Designing an antibody against a Coprothermobacter chemotaxis protein

This site on a chemotaxis protein from Coprothermobacter poses a mixed chemical problem. Its strands and loops place hydrophobic side chains beside acidic and basic ones, so a binder has to cover nonpolar surface without stripping water from charges it cannot partner.

The target sequence is: MRYITYDLGERVYASELLSVKEIVLKEELRSIPGAQPWLLGVMALRGQLLPVIDLGFRLQGRPSQGDKVLVLDSERPVGFLVDDVRNIEDVGELKPLPLELPDNVKRFLVGSFFHGGDIVLVLDLKKVLTEQELSEVTAP

The starting antibody Fv is: VH: EVQLLESGGGLVQPGGSLRLSCAASGFNFARYHLNWVRQAPGKGLEWVSSISTRGNTRYYADSLKGRFTISRDNSKNTLYLQMNSLRAEDTAVYYCARQGQYPLDIWGQGTLVTVSS VL: QSVLTQPPSASGTPGQRVTISCTGTSSIIGFGLIISWYQQLPGTAPKLLIYGEDIQPSGVPNRFSGSKSGTSASLAISGLRSEDFADYYCGTTNLIPSAFVFGGGTRLEIK

Co-folded model of the target and the binder:
């Protein structure tokens, strides 16, 4: 299975490559009054509006510090702001998650693997928003 | 008017150093990745380096790593390229380019660097 | 081998349509080919001509269009004019990490 690896804070995460339609640089975001803190706003992408989620805030309560947006491959696309994107890795069987992870982070994770002696946590981008949250952020 | 203006090119001997500058105006400089692209006489475009919005992430073409350093000063709306240990093959017009979501959407006019004895 | 391949030259007569190809190797295309096209008139800086699959910046004539199929992209120029004499480059970034890659360029001559 191929995974895209990326940074959030001092940790390296990965997601299935096929779940990502594309990666773009963040442009000027239009804030949405009253939105949750993890919803940064919307930006234009090829003539359509894309909601952008602060993935660092959603996972760790800390704002993402980067410029790269992972665009979910979905009929209702959303973008996830990350600190940086590293590489594409071809990984066999995933390992279990470490026991020390906070429950609020674990709920989005599906496994782990080693790369260069470091553990990489595999995040399912489709789990980041609930169906209700997704409907709210993609509503016209 | 959105503009990028390179300066600092010139004639330099092999092994020498040169610092290029790129002054930006007409847009929010701090919100864009910036790039250096070069073109040797009669040759095609070659990407040299890019720098993130805050300057905390910098990327270089493999053959240039260690000799060139990209930097930016967002308070002055200026991009820099420090070129050390220059070689004849570094002779080129050097362009500053702004990166949109993925394309290089705004280009400067370029500055010529000539490395020759 | 991370190369975008373009023919070194193309030609046409005024009023004709030409296409310029840009083909990536599988080693440079992670997921999805996101190609932009750049025009460089003689003695000038490059300028963005087409981005996305077929989006023109303001001021680019409708006779310039882009298309994509698999690992290949094409720039089409219809209604050729003498001012279209230029070098044309395709380029891409995969943002993994942030390398930008150009094709070798195509010199378009108007006969």
């Amino acid at each position: 299975m191929r995974y895209i690896t990326y940074d959030l804070g001092e940790r390296v995460y990965a997601s299935e490559l096929l779940s990502v339609k594309e990666i773009v640089l963040k442009e000027e975001l239009r804030s949405i009054p009253g939105a949750q803190p993890w919803l940064l706003g919307v930006m234009a992408l090829r003539g359509q509006l894309l909601p952008v989620i602060d993935l660092g805030f959603r996972l760790q309560g800390r704002p993402s510090q980067g410029d790269k947006v992972l665009v979910l491959d979905s009929e209702r696309p959303v973008g996830f702001l990350v600190d940086d994107v590293r590489n594409i890795e071809d990984v066999g069987e995933l390992k279990p998650l470490p026991l020390e992870l906070p429950d609020n982070v674990k709920r989005f994770l599906v496994g782990s693997f080693f790369h260069g002696g470091d553990i990489v946590l595999v995040l399912d981008l489709k789990k980041v928003l609930t169906e209700q949250e997704l409907s709210e952020v993609t509503a016209p | 008017e959105v503009q990028l203006l390179e300066s600092g090119g010139g004639l330099v001997q092999p092994g020498g150093s040169l610092r290029l500058s790129c002054a930006a105006s007409g847009f929010n400089f701090a919100r864009y990745h910036l790039n250096w692209v070069r073109q040797a006489p009669g040759k095609g475009l070659e990407w040299v380096s890019s720098i993130s919005t805050r300057g905390n992430t910098r990327y270089y073409a493999d053959s240039l790593k260690g000799r060139f350093t990209i930097s930016r000063d967002n308070s002055k709306n200026t991009l820099y390229l420090q070129m050390n240990s220059l070689r004849a093959e570094d002779t080129a017009v050097y362009y500053c380019a702004r990166q949109g979501q993925y394309p290089l959407d705004i280009w400067g006019q370029g500055t010529l660097v000539t490395v020759s004895s | 081998q991370s190369v975008l391949t373009q023919p070194p030259s193309a030609s046409g007569t005024p009023g004709q349509r030409v296409t310029i190809s840009c083909t990536g190797t599988s080693s440079i295309i992670g997921f999805g080919l996101i190609i932009s096209w750049y025009q460089q008139l003689p003695g000038t800086a490059p300028k963005l001509l087409i981005y996305g699959e077929d989006i023109q910046p303001s001021g680019v004539p409708n006779r310039f269009s882009g298309s994509k199929s698999g690992t290949s992209a094409s720039l089409a120029i219809s209604g050729l004019r003498s001012e279209d004499f230029a070098d044309y480059y395709c380029g891409t970034t995969n943002l993994i990490p942030s390398a930008f890659v150009f094709g070798g360029g195509t010199r378009l001559e108007i006969k």

Residues are numbered sequentially along each chain, not by an antibody convention. All structures and outcomes here come from computational prediction, with nothing measured in an assay. Each mutant is built on, and compared with, the best design so far, called the incumbent.

We begin with light-chain P97E in CDR-L3, where the proline's backbone hydrogen-bonds to target K68. Predicted affinity falls sharply. The model cannot place the mutant reliably, so its contacts are unknown. Glutamate might seem a natural partner for lysine, but the loop probably depends on proline to hold its backbone in position.

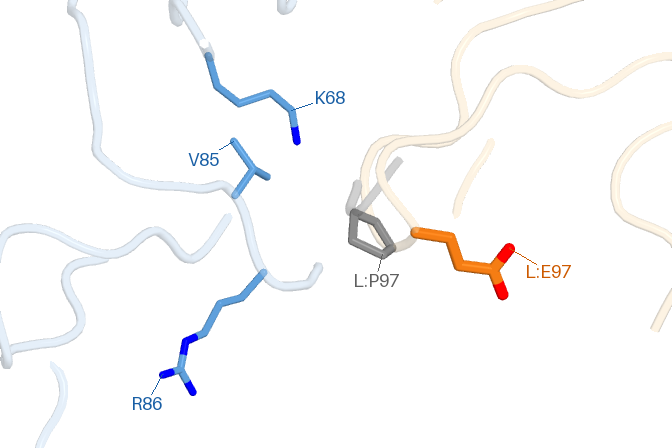
Light-chain P97E is shown with target K68, V85 and R86, with the old side chain in gray, the new one in orange and target residues in blue. These views use one predicted model apiece and draw its polar contacts as dashes; the description keeps to bonds found in a majority of the models.

Light-chain F31W changes a CDR-L1 phenylalanine that rests against target L17, E22 and I23. The modelled interface deteriorates severely, and no dependable binding geometry emerges. The larger indole may not fit the space that suits a phenyl ring.

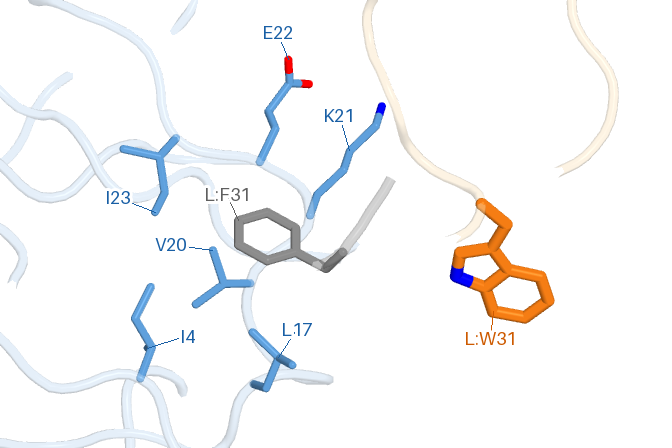
Light-chain F31W is laid onto the earlier design's pose beside target L17, V20, E22 and I23.

In CDR-L2, light-chain I55K replaces an isoleucine lying against target R46. Computed binding goes far down, and the arrangement of the complex becomes uncertain. A plausible cause is that a nonpolar contact gives way to repulsion between two positive charges.

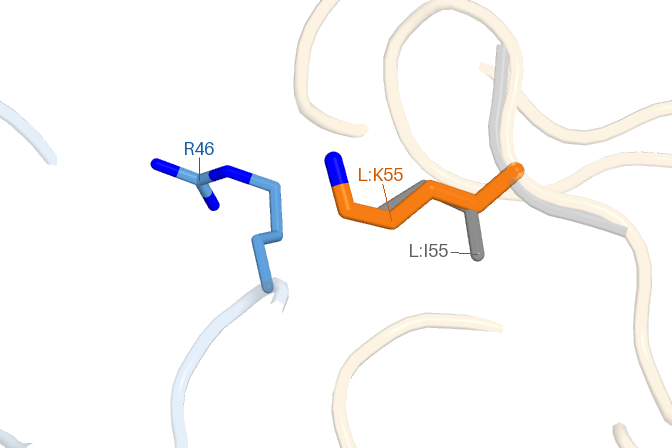
Light-chain I55K is laid onto the earlier design's pose beside target R46.

Light-chain G30I adds a side chain to a CDR-L1 glycine that only grazes target I88. The mutant underperforms badly in silico and has no trustworthy placement. Isoleucine could crowd the site or disfavor a backbone conformation open to glycine.

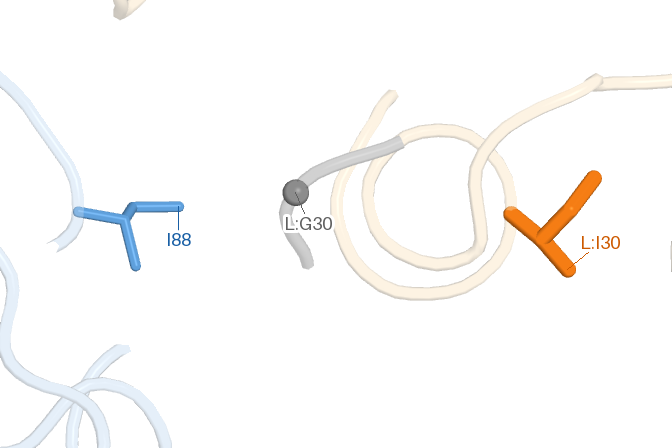
Light-chain G30I is laid onto the earlier design's pose beside target I88.

Heavy-chain G100S alters a CDR-H3 glycine in faint contact with target L25 and E27. Predicted affinity rises, and this mutant becomes the incumbent. The serine hydrogen-bonds to target E27, suggesting that a small hydroxyl group can reach the carboxylate without disturbing its neighbors.

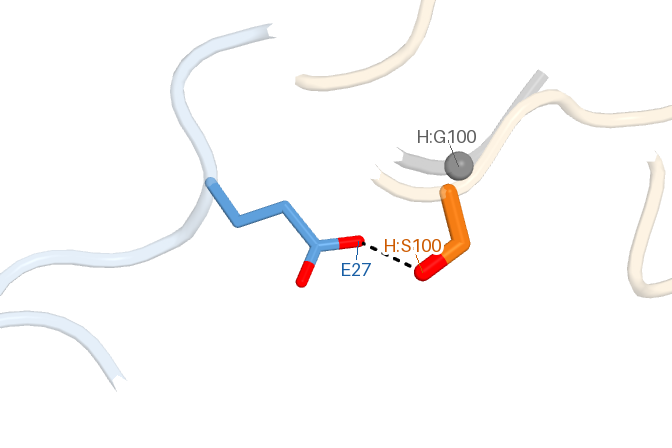
Heavy-chain G100S is shown with target E27.

Heavy-chain R31S, in CDR-H1, replaces an arginine that forms a salt bridge with target E28. The modelled interface improves, and the replacement is carried forward with heavy-chain G100S. Serine merely brushes target K26 and E28, so the contacts do not explain the gain. Perhaps the salt bridge does not repay the cost of ordering and desolvating a long side chain.

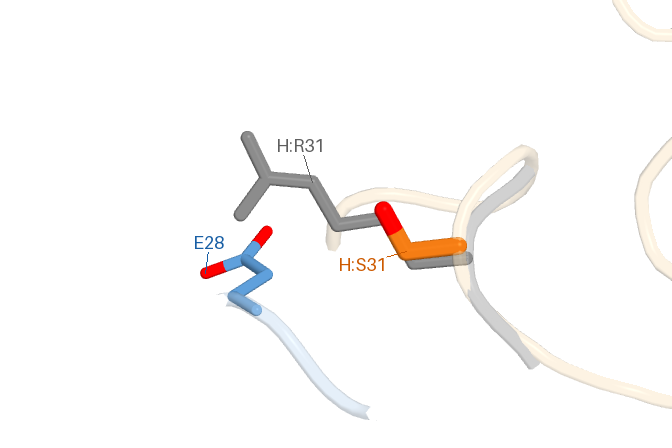
Heavy-chain R31S is shown with target E28.

Next comes heavy-chain S52Y in CDR-H2, where serine makes marginal contact with target D67. Predicted binding is greatly reduced. Tyrosine lies against target G66 and D67 and hydrogen-bonds to D84, while CDR-H1 gains packing with target E27 and E28. However, heavy-chain H33 loses its hydrogen bond and packing with target D67, and light-chain P97 loses its bond to target K68. The ring appears to shift the antibody away from contacts worth more than the new ones.

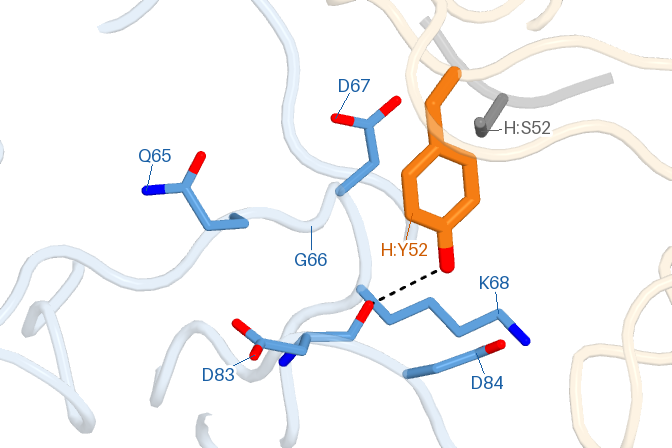
Heavy-chain S52Y is shown with target G66, D67, K68 and D84.

Light-chain G30R returns to the CDR-L1 glycine, which has no consistent target contact in the incumbent. Computed binding goes down. Yet arginine touches target L17 and L18, hydrogen-bonds to the backbones of target L18 and V20, and forms a salt bridge with target D73. These contacts do not account for the loss. Since isoleucine also fares poorly here, glycine's small size or conformational freedom probably matters.

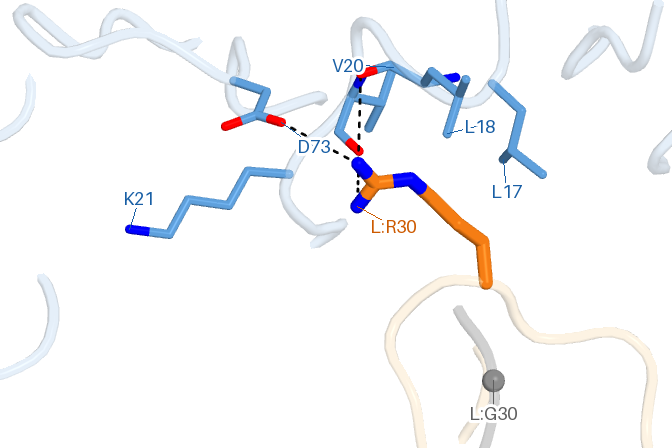
Light-chain G30R is shown with target L17, L18, V20 and D73.

Heavy-chain R54Y replaces a CDR-H2 arginine that lies along target Q65 and hydrogen-bonds to its side chain and backbone. Predicted affinity falls steeply, and the model finds no convincing complex. A broad, rigid ring may be unable to follow the path of the flexible arginine.

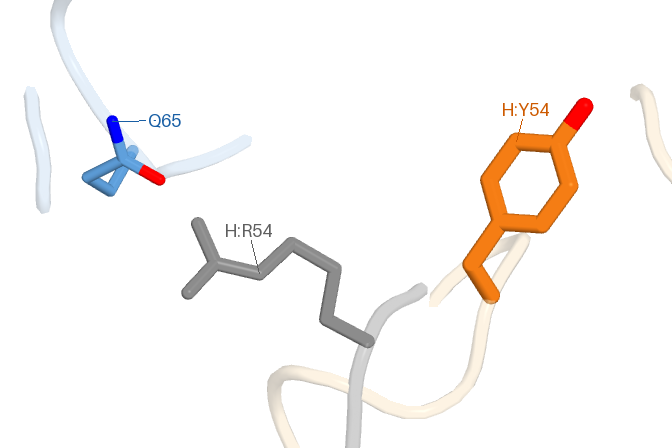
Heavy-chain R54Y is shown with target Q65.

Light-chain S98P changes a CDR-L3 serine that just reaches target K68. The modelled interface deteriorates markedly. The new proline makes no lasting contact, and although heavy-chain N56 gains a hydrogen bond to the backbone of target Q65, light-chain P97 loses its bond to target K68. A second consecutive proline likely distorts the loop.

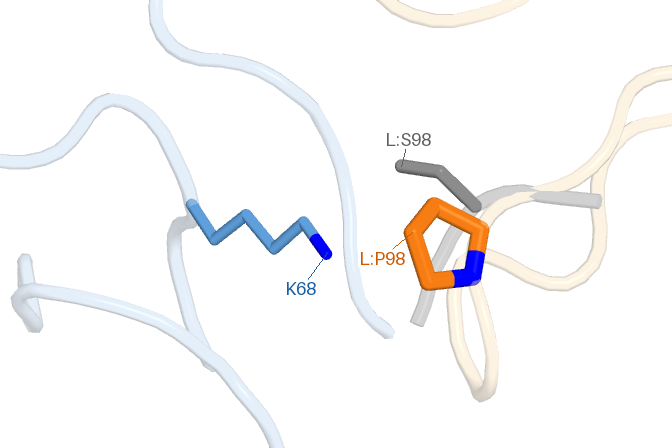
Light-chain S98P is shown with target K68.

In heavy-chain T57Y, the outgoing CDR-H2 threonine has only a glancing contact with target D84. The mutant outperforms the incumbent in silico and takes its place. Tyrosine rests against target D83 and D84, and heavy-chain Y59 gains packing with that same D84. Heavy-chain N56 picks up a hydrogen bond to the backbone of target Q65 as heavy-chain R54 loses one. The ring seems to cover additional surface while leaving the central contacts intact.

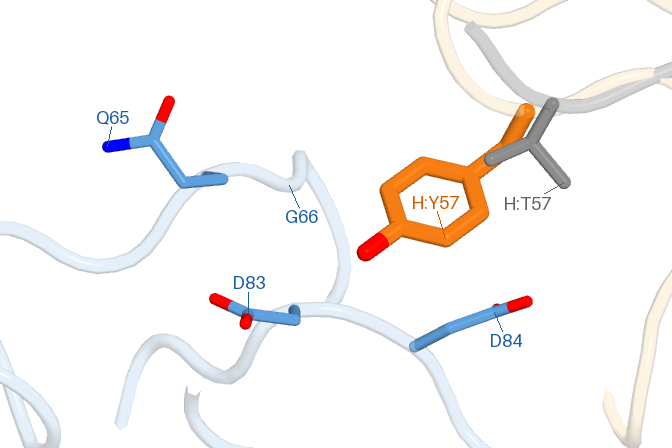
Heavy-chain T57Y is shown with target Q65, D83 and D84.

Heavy-chain Y32R replaces a CDR-H1 tyrosine that skims target E27. Predicted binding is essentially unchanged, so the incumbent stays. Arginine also only skims that glutamate and forms no salt bridge, which may be why its charge brings nothing. New hydrogen bonds from heavy-chain R54 to the backbone of target Q65 and from heavy-chain Y59 to target K68 yield no net benefit.

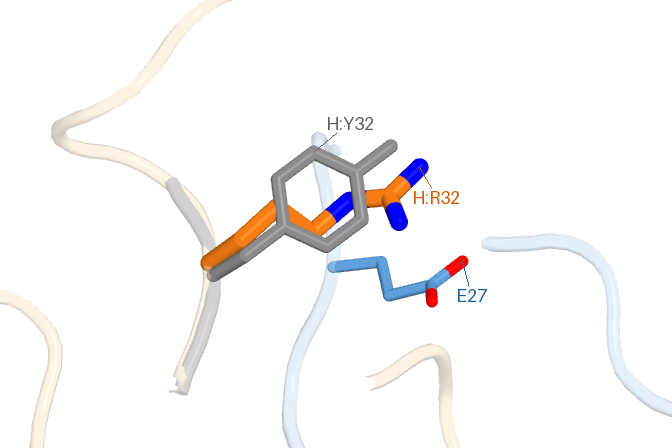
Heavy-chain Y32R is shown with target E27.

Heavy-chain N56Q lengthens a CDR-H2 residue that hydrogen-bonds to the backbone of target Q65. Computed binding holds about level, and the replacement is not kept. Glutamine preserves the bond, heavy-chain R54 regains its own bond to that backbone, and light-chain I96 meets target I4. Either amide apparently serves.

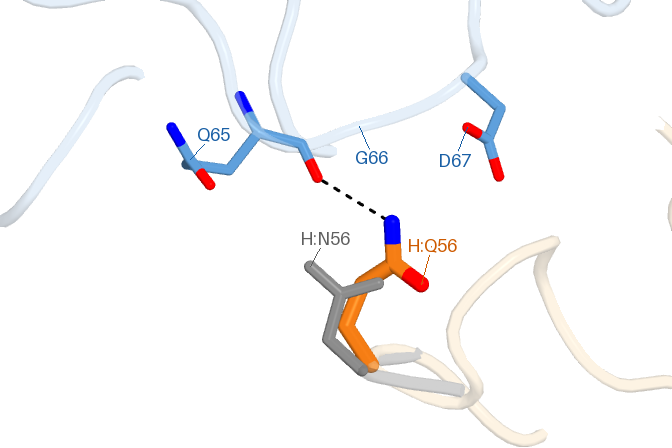
Heavy-chain N56Q is shown with target Q65, G66 and D67.

Heavy-chain T53K changes a CDR-H2 threonine that sits against target D67 and hydrogen-bonds to it through both backbone and side chain. Predicted affinity falls a long way. Lysine still touches the aspartate but loses those bonds, bonding instead to the backbone of target K26, close to that residue's positive charge. Other contacts rearrange, including loss of the bond from heavy-chain R54 to the side chain of target Q65. Lost aspartate bonds and charge repulsion probably both contribute.

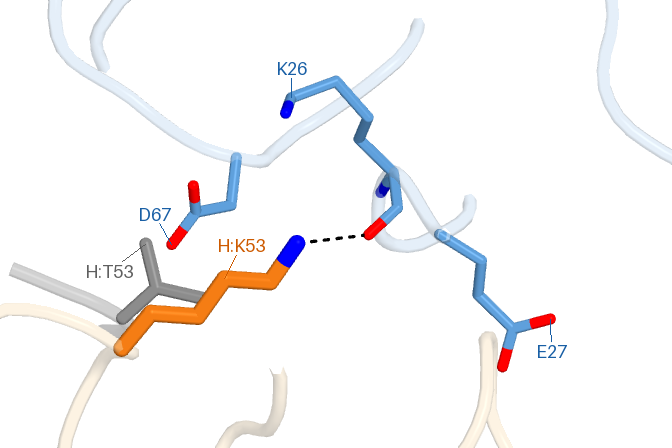
Heavy-chain T53K is shown with target K26, E27 and D67.

Heavy-chain R54M revisits the arginine, which in the incumbent lies along target Q65 and hydrogen-bonds to its side chain. Predicted binding is about the same, and arginine is retained. Methionine keeps the packing without the hydrogen bond, suggesting that a long, flexible chain matters more here than charge.

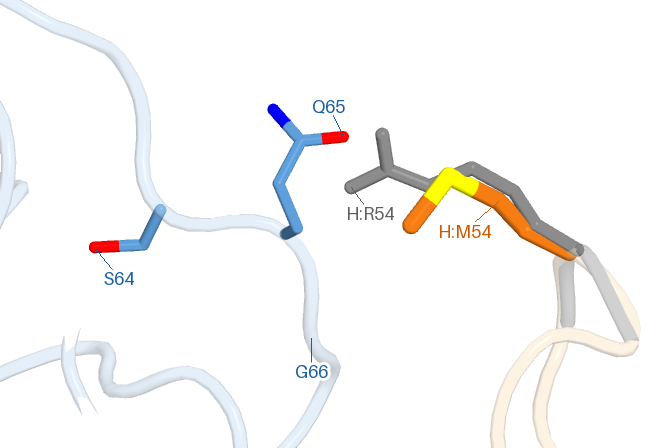
Heavy-chain R54M is shown with target S64, Q65 and G66.

Heavy-chain R54T puts a short, branched residue in place of the same partner of target Q65. This mutant underperforms in silico. Threonine scarcely reaches the glutamine, and heavy-chain N56 loses its bond there, although heavy-chain Y102 gains contacts with target E22 and V24. Taken with tyrosine and methionine, this points to a need for both reach and flexibility.

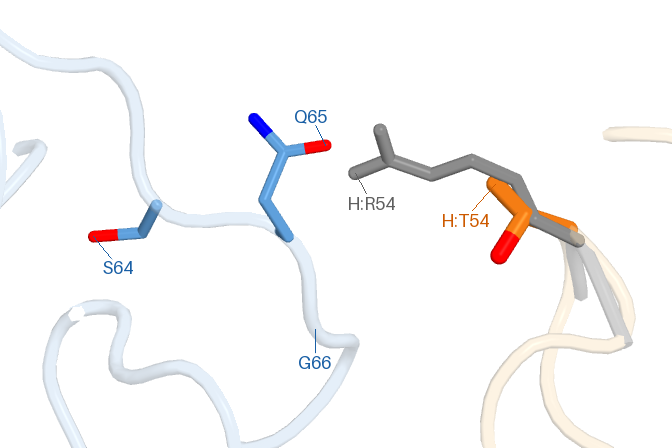
Heavy-chain R54T is shown with target S64, Q65 and G66.

Heavy-chain S31P replaces the serine introduced earlier, which lightly touches target K26 and E28. Computed binding goes down. Proline makes the same faint contacts, so these offer no explanation. Serine may surpass both arginine and proline because it is small and leaves the backbone unconstrained.

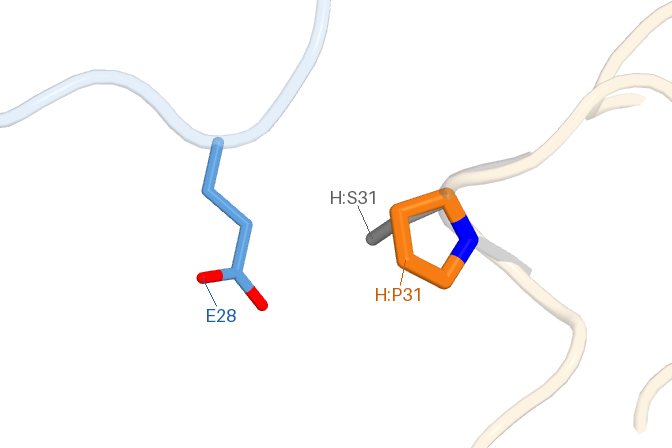
Heavy-chain S31P is shown with target E28.

The best design overall carries heavy-chain G100S+R31S+T57Y. Its predicted binding is greatly improved over the start, and its interface is modelled with confidence.

Its sequence is: VH: EVQLLESGGGLVQPGGSLRLSCAASGFNFASYHLNWVRQAPGKGLEWVSSISTRGNYRYYADSLKGRFTISRDNSKNTLYLQMNSLRAEDTAVYYCARQSQYPLDIWGQGTLVTVSS VL: QSVLTQPPSASGTPGQRVTISCTGTSSIIGFGLIISWYQQLPGTAPKLLIYGEDIQPSGVPNRFSGSKSGTSASLAISGLRSEDFADYYCGTTNLIPSAFVFGGGTRLEIK

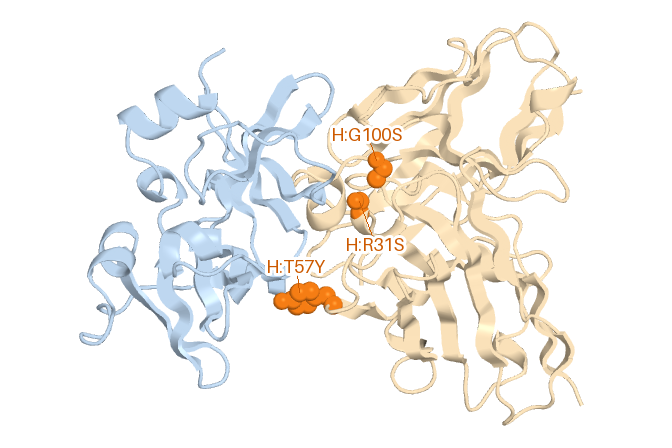
The whole final complex is shown with the target in pale blue, the binder in pale orange and the side chains that differ from the start as orange spheres.

What does this target want from a binder? On the light chain, the predictions favor keeping the nonpolar contacts and the loop shapes behind them. Light-chain F31 lays a phenyl ring against target L17, V20 and I23, light-chain I55 offers an uncharged surface to target R46, and light-chain P97 presents its backbone to target K68. Light-chain G30 and S98 are preferred to the alternatives tried. Light-chain L95 and I96 cover target I23, V24, L25, V85 and I88, though no mutant tests them.

On the heavy chain, the predictions favor compact hydrogen-bonding partners for the acidic loops: heavy-chain H33 and T53 for target D67, and heavy-chain S100, beside the untested Q101, for target E27. They also favor serine at heavy-chain position 31, a long, flexible side chain at 54 against target Q65, either amide at 56, and tyrosine at 57 over target D83 and D84.

The predictions disfavor lysine near target R46 or K26, larger rings at light-chain position 31 or heavy-chain position 52, a rigid or short side chain at heavy-chain position 54, and new prolines at the loop positions tried. They favor added contact where it leaves the existing hydrogen bonds to target D67 and K68 in place.